Researcher: A phenylalanine on a helix of the target, a DUF4325 domain-containing protein from Betaproteobacteria, sits among the side chains of a nanobody binder.

The target sequence is: MTTVMLAERAVGGRLLGSRPSAHAIRDLIEATLQAGDQVVLDFAGTDVTQSFIDELVGVLVLERGEDVLQSLVFRNCSPDTQTILHFVVSDRLDQLSQSRPVH

The starting binder is: QVQLVESGGGVVQAGGSLRLSCAASGSISDDVMMAWYRQAPGNVRRLVAAILVKNGGKNYEDSVRGRFTISRDNAENTVSLQMNSLKPEDTAIYYCNVIYFLLNGIKYSNSWGQGTQVTVSS

The predicted pose of the binder on its target:
């Protein structure tokens, strides 16, 4: 299990707001998952934007499917971060279901 | 499982307002997100606005932020979408949805309403 401390990558020590910074962290996640490890994403002390979360997690869901969420642990999320995570993940899961209907 | 009954759709001129309502029947746990999606002609359905029941947190698609407001009435078990400053691009079928989903425990399932048409004329 590999823990990513997101505050270490935040602008001004707090803001996670850009798609390029999310992409860099996603590359680390992808490498860790390829090694067969779970990834812990620790949001302590951070503020996030919807675009950051979509690039970080939304793209993972779209590329790898719903099962990727079993390999991710979301820790220390503020209420705002929880809300954005649920929003982004739900939207992308629904997008997948429209491409590959379960029934 | 819940049954969802949607209302409030219609035809409105650009710049106008509509209020959509969705009444949920049956038991709803705190571990859900209540949401409005929309599907414009020829496009995939997309999430527009959502409220997380447990913490009351709200989020919106960027194109509606500042114009749309989601709200929940616990006493009547309804979720509403106030849509102001409507534009022709807001024309779509709007769907109410209750999503049974928790991060760290992937049990994605949901219940959909029938959809209500919103048409914004220029």

Modeller: That is the target's Phe87. Every structure and binding outcome here is computed, and nothing is measured. Each swap alters the working design, meaning the best binder so far.

Researcher: The binder's Met34, in CDR1, has no lasting contact with the target. Does Met34Leu make the binder stickier?

Modeller: No, it is predicted to be about equally sticky. Leucine makes no lasting contact either, which probably explains why. Met34 stays.

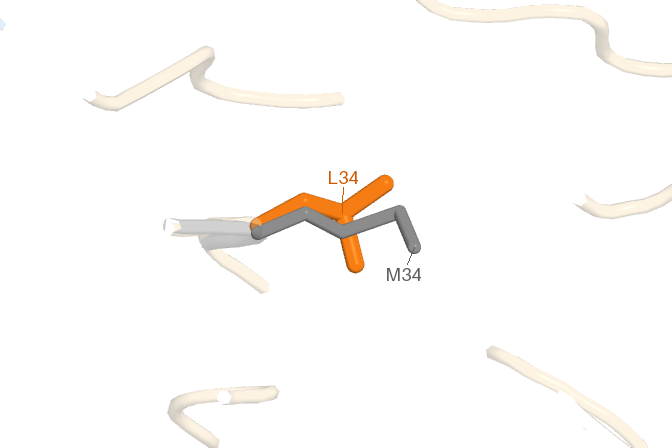
Met34Leu has no target residue near enough to draw; close-ups show the old side chain gray, the new one orange and target residues blue. Throughout, dashed lines are the polar contacts of just the one model drawn; some don't hold up in repeat predictions, and the text doesn't count them.

Researcher: Asn55, in CDR2, grazes the target's Pro79, Gln82 and Thr83. Does Asn55Asp make the association less stable?

Modeller: Yes, far less stable in the prediction. Aspartate holds no steady contact, and the binder's Asn104 loses its hydrogen bond to the backbone of target Phe74. A negative charge may be unwelcome at this edge.

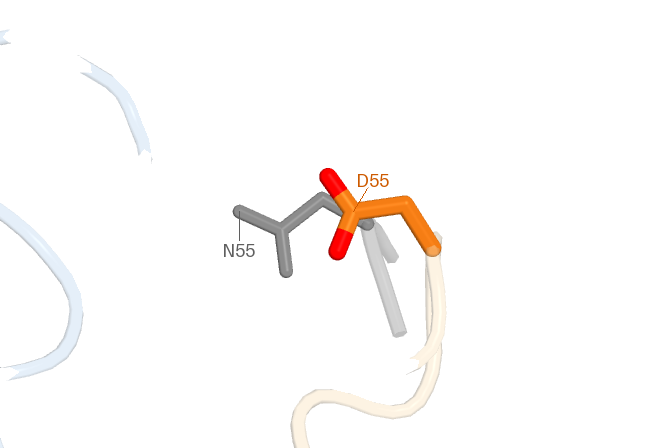
Asn55Asp, with the old binder laid onto the new pose and no target residue near enough to draw.

Researcher: Tyr108, in CDR3, rests against the target's Leu93. Could Tyr108Phe weaken the interaction?

Modeller: Yes, it is expected to. Phenylalanine still meets Leu93, but binder Phe101 leaves target Val89, and the hydrogen bond to target Phe74 goes. The hydroxyl may help position the loop, though the contacts don't show how.

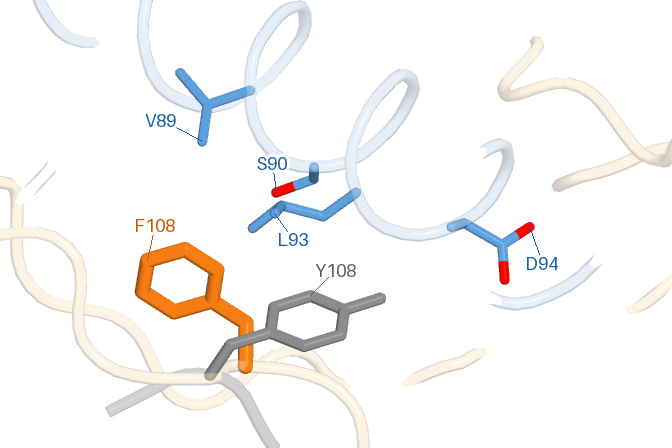
Tyr108Phe beside the target's Val89, Ser90, Leu93 and Asp94.

Researcher: Gly57, in CDR2, just brushes the target's Thr83. What happens to binding with Gly57Ala?

Modeller: Predicted binding deteriorates sharply. The methyl group settles against Thr83, but binder Met33 loses target Phe87 and binder Leu52 loses target His86. The loop may need glycine's small size or backbone freedom.

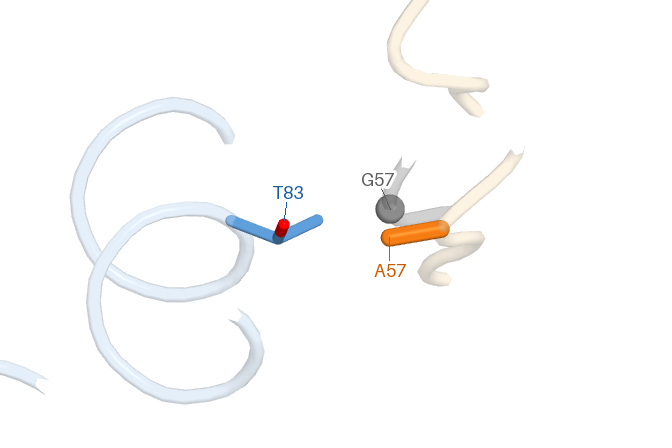
Gly57Ala beside the target's Thr83.

Researcher: Leu52, in CDR2, lies against the target's Gln82, Thr83 and His86. My colleague thinks Leu52Asn binds more poorly. Do you agree?

Modeller: Yes, the prediction is much poorer. Asparagine only skims Thr83. A polar amide probably cannot replace leucine's nonpolar cover over this helix.

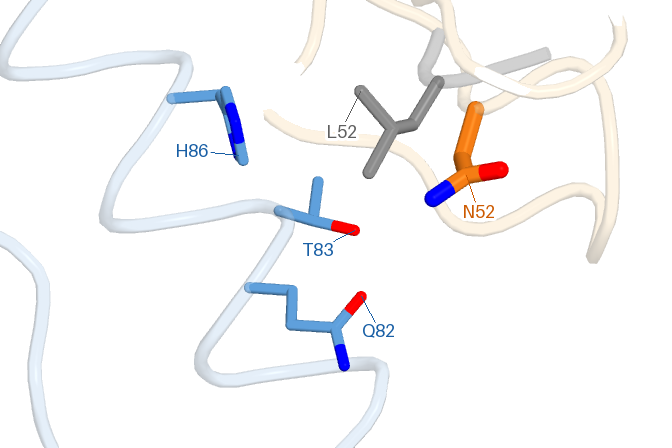
Leu52Asn with the target's Gln82, Thr83 and His86.

Researcher: Asn59, in CDR2, hydrogen-bonds to the target's Gln50 and leans on Phe87. Would binding be better or worse after Asn59Val?

Modeller: Far worse, as modelled. No reliable pose emerges, so I cannot describe new contacts. Valine's branched side chain cannot hydrogen-bond to Gln50, which is a plausible cause.

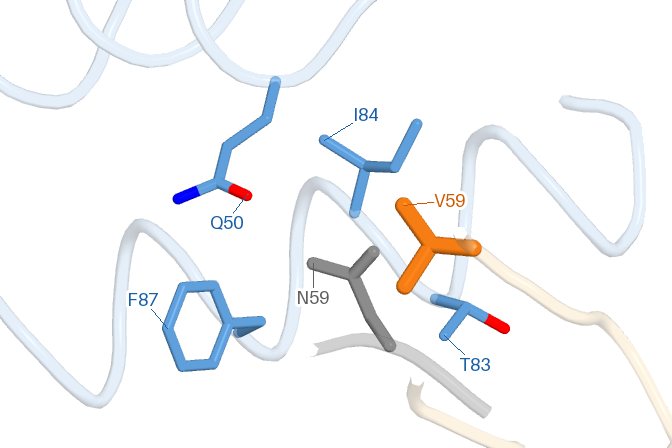
Asn59Val with the target's Gln50, Thr83, Ile84 and Phe87.

Researcher: Back to Gly57 and its light touch on target Thr83. Does Gly57His make the binder stickier?

Modeller: No, it is predicted to be far less sticky. Histidine meets the target's Pro79 and Thr83 and hydrogen-bonds to Asp80, but binder Leu103 loses target Leu85 and His86. As with alanine, local gains seem to disturb the fit elsewhere.

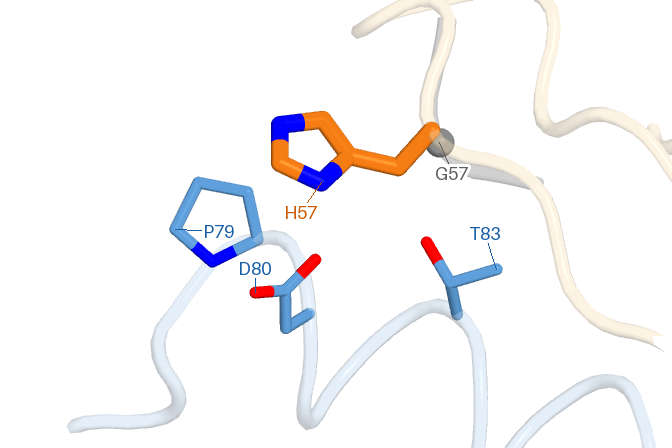
Gly57His with the target's Pro79, Asp80 and Thr83.

Researcher: Does Tyr108Met, replacing the ring against target Leu93, make the association less stable?

Modeller: Yes, computed stability falls a long way. Methionine contacts target Asp94 instead, while binder Phe101 and Leu103 lose target Val89 and Leu85, respectively. A flexible chain may support CDR3 less well than tyrosine.

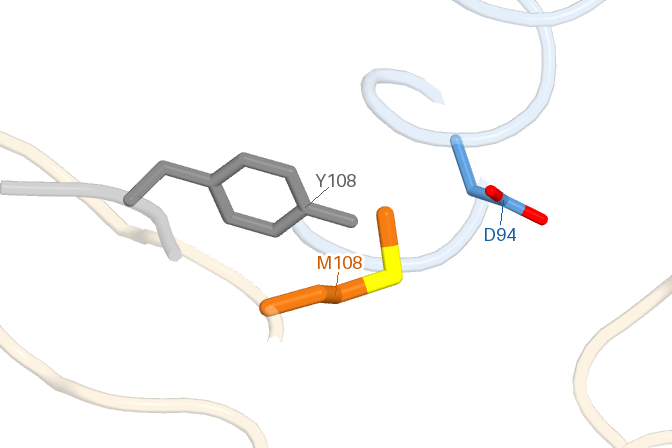
Tyr108Met beside the target's Asp94, with the old binder laid onto the new pose.

Researcher: Could Asn59Asp, at the position touching target Gln50 and Phe87, weaken the interaction?

Modeller: Unlikely; it is predicted to strengthen it. Aspartate keeps both contacts, and Gln50 now hydrogen-bonds to the backbone of binder Tyr60 in place of binder Arg65. The carboxylate may be a better acceptor in nearly the same shape. This swap joins the working design.

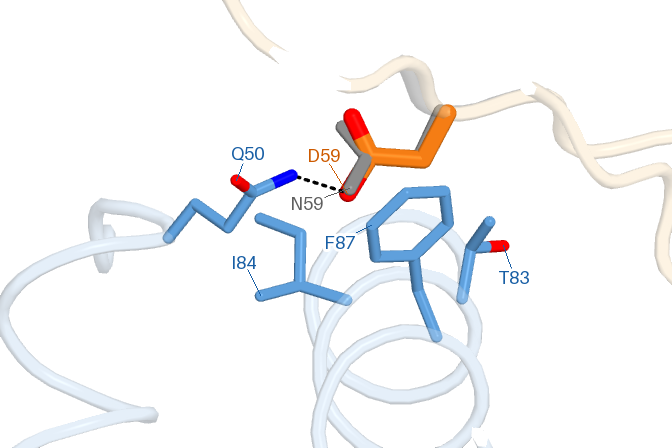
Asn59Asp with the target's Gln50, Thr83, Ile84 and Phe87.

Researcher: In this design, binder Asn55 rests on target Pro79. What happens with Asn55Tyr?

Modeller: Binding is expected to deteriorate greatly. Tyrosine touches Pro79 and also target Gln82, so the contacts don't explain the drop. Since aspartate also fares badly, asparagine may suit the loop's shape.

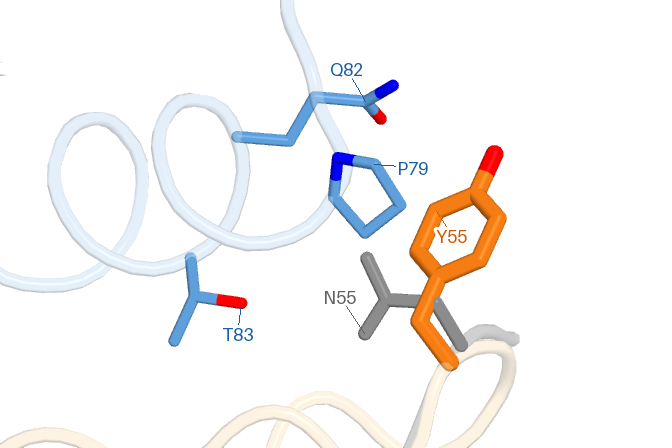
Asn55Tyr with the target's Pro79, Gln82 and Thr83.

Researcher: Ile99, in CDR3, hardly reaches the target's Ser90. Is my colleague justified in expecting poorer binding from Ile99Val?

Modeller: No, predicted binding is comparable. Valine brushes Ser90 too, so the missing carbon seems to matter little, although binder Met33 slips off target Phe87. Ile99 stays.

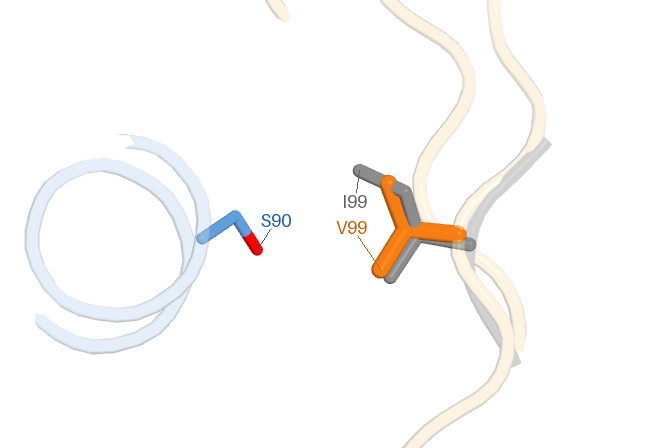
Ile99Val beside the target's Ser90.

Researcher: Met33, in CDR1, lies across the target's His86 and Phe87. Would the design bind better or worse after Met33Thr?

Modeller: Worse, by prediction. Threonine only grazes His86, and is probably too short to cover the rings as methionine does.

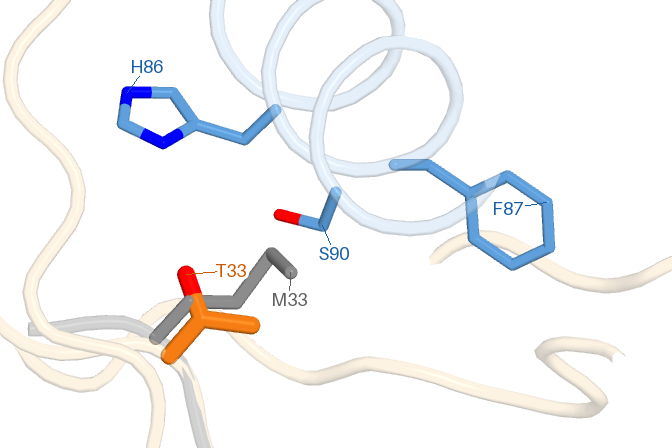
Met33Thr with the target's His86, Phe87 and Ser90.

Researcher: The binder's Ala50, in CDR2, sits against target Phe87. Does Ala50Val make it stickier?

Modeller: No, less sticky in the model. Valine keeps that contact, but binder Met33 loses Phe87, and binder Leu52 loses target Gln82 and His86. The added bulk probably holds those neighbours off the helix.

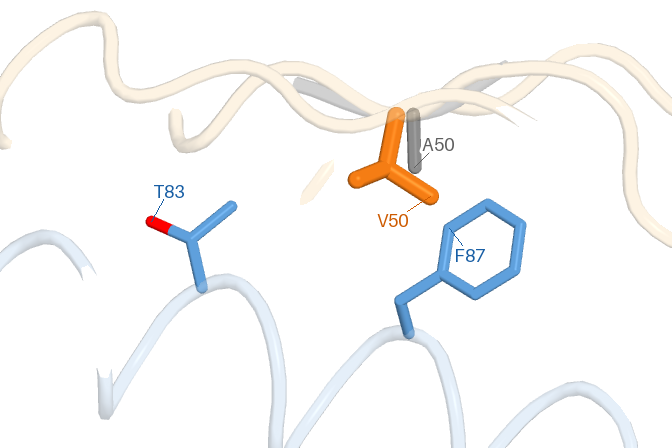
Ala50Val with the target's Thr83 and Phe87.

Researcher: Ile106, in CDR3, touches target Leu69 in the starting design but has no steady partner in the working design. Does Ile106Tyr make the association less stable?

Modeller: No, the modelled association becomes more stable. Tyrosine reaches the target's Glu66, Leu69, Gln70 and Leu93, its broad ring apparently covering surface that isoleucine leaves open. Binder Tyr108 gains target Ser90, though binder Met33 loses Phe87. The working design now carries this swap alongside Asn59Asp.

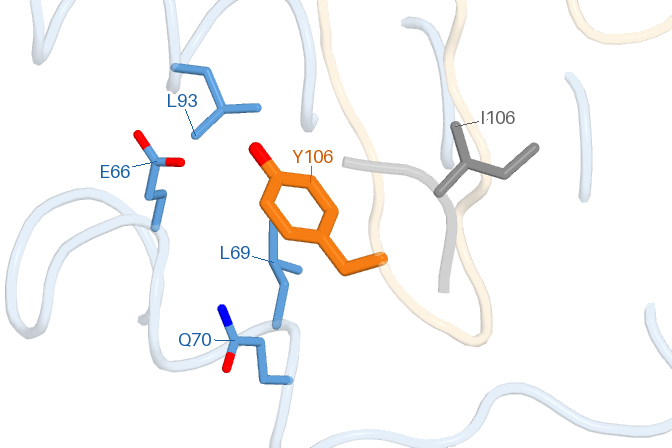
Ile106Tyr with the target's Glu66, Leu69, Gln70 and Leu93.

Researcher: Binder Tyr108 now contacts target Ser90 and Leu93. Could Tyr108Asp weaken the interaction?

Modeller: Yes, the predicted weakening is large. Aspartate finds no steady partner. Target Asp94 gains a salt bridge to binder Lys107 but loses binder Arg45 and Tyr37. Losing the ring probably hurts, and a negative charge near Asp94 may add to that.

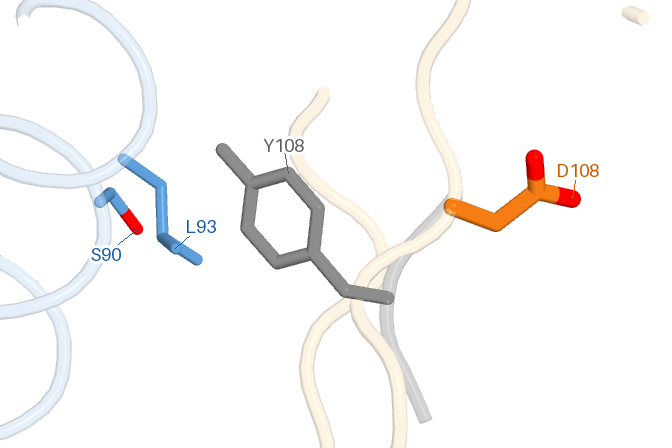
Tyr108Asp with the target's Ser90 and Leu93.

Researcher: Binder Leu52 still covers target Gln82, Thr83 and His86. What happens with Leu52Glu?

Modeller: Computed binding deteriorates severely, and the pose is too uncertain to read contacts from. Burying a charge is costly, and together with the asparagine result this suggests a need for a nonpolar side chain.

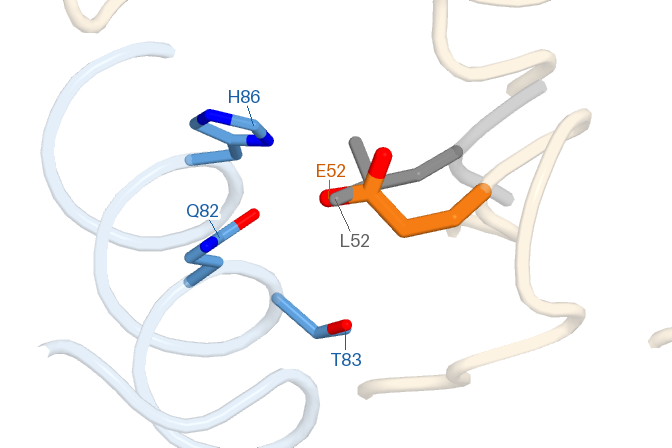
Leu52Glu with the target's Gln82, Thr83 and His86.

Researcher: Binder Met33 now rests only on target His86. My colleague expects Met33Tyr to bind more poorly. What is your opinion?

Modeller: The prediction agrees, by a wide margin. Tyrosine presses on the target's Thr83 and His86 and hydrogen-bonds to His86 and the Gln82 backbone. But binder Leu52 loses Thr83 and His86, so the ring seems to crowd out a useful neighbour.

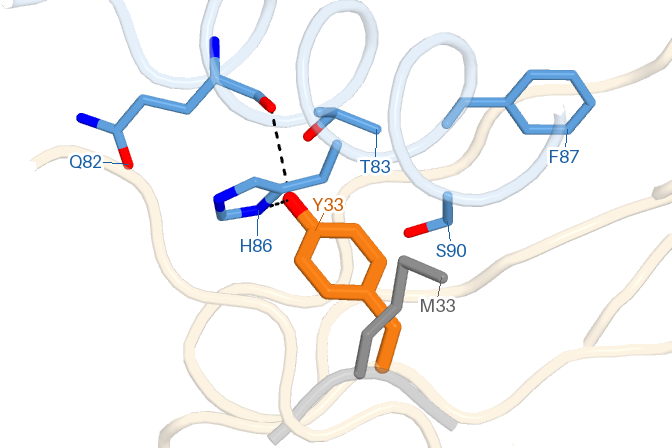
Met33Tyr with the target's Gln82, Thr83, His86, Phe87 and Ser90.

Researcher: At that same contact with target His86, would binding be better or worse after Met33Ser?

Modeller: Much worse, as predicted. Serine hydrogen-bonds to His86, but binder Asn104 loses target Phe74 and binder Tyr106 loses target Glu66. With threonine and tyrosine also falling short, methionine's slim, flexible, nonpolar chain seems to be what fits.

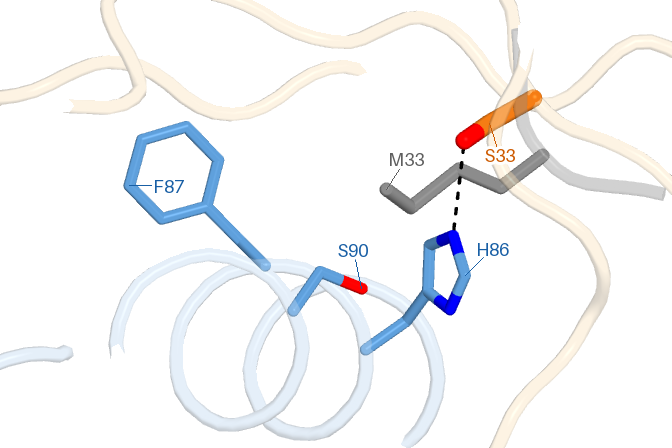
Met33Ser with the target's His86, Phe87 and Ser90.

Researcher: Which design is best overall?

Modeller: The one carrying Asn59Asp and Ile106Tyr. It is predicted to bind far better than the start, with a confidently modelled interface.

Its sequence is: QVQLVESGGGVVQAGGSLRLSCAASGSISDDVMMAWYRQAPGNVRRLVAAILVKNGGKDYEDSVRGRFTISRDNAENTVSLQMNSLKPEDTAIYYCNVIYFLLNGYKYSNSWGQGTQVTVSS

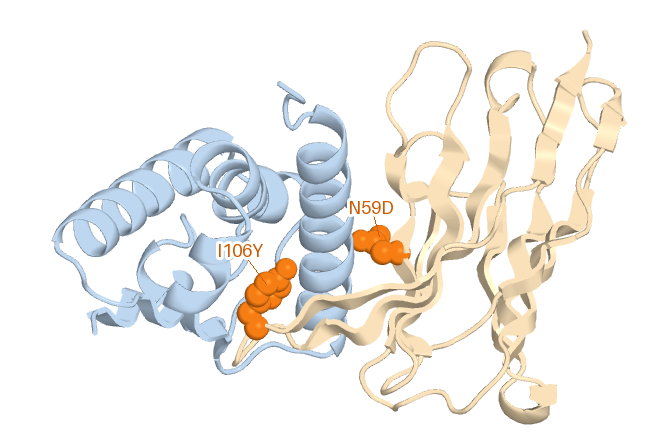
The final complex, with the target pale blue, the binder pale orange and the Asn59Asp and Ile106Tyr side chains as orange spheres.

Researcher: What does this target want from a binder?

Modeller: Around the target's His86 and Phe87, the predictions favor nonpolar binder side chains of fitting size: flexible Met33, small Ala50 and Leu52. They favor aspartate at binder position 59, facing target Gln50, and tyrosines at 106 and 108, against target Leu93.

Other modelled contacts are untested by swaps. In CDR3, Phe101, Leu103 and Asn104 cover the target's Phe74, Leu85, His86 and Val89. In the framework, Arg45 and Arg46 form salt bridges with target Asp94 and Asp91, supported by packing from binder Tyr37, Leu47 and Trp112.

The predictions also favor keeping the binder's Asn55 and Gly57, and avoiding polar replacements at 33 or 52, added bulk at 50, valine at 59 and loss of tyrosine at 108. Judge any new contact by what the rest of the interface gives up for it.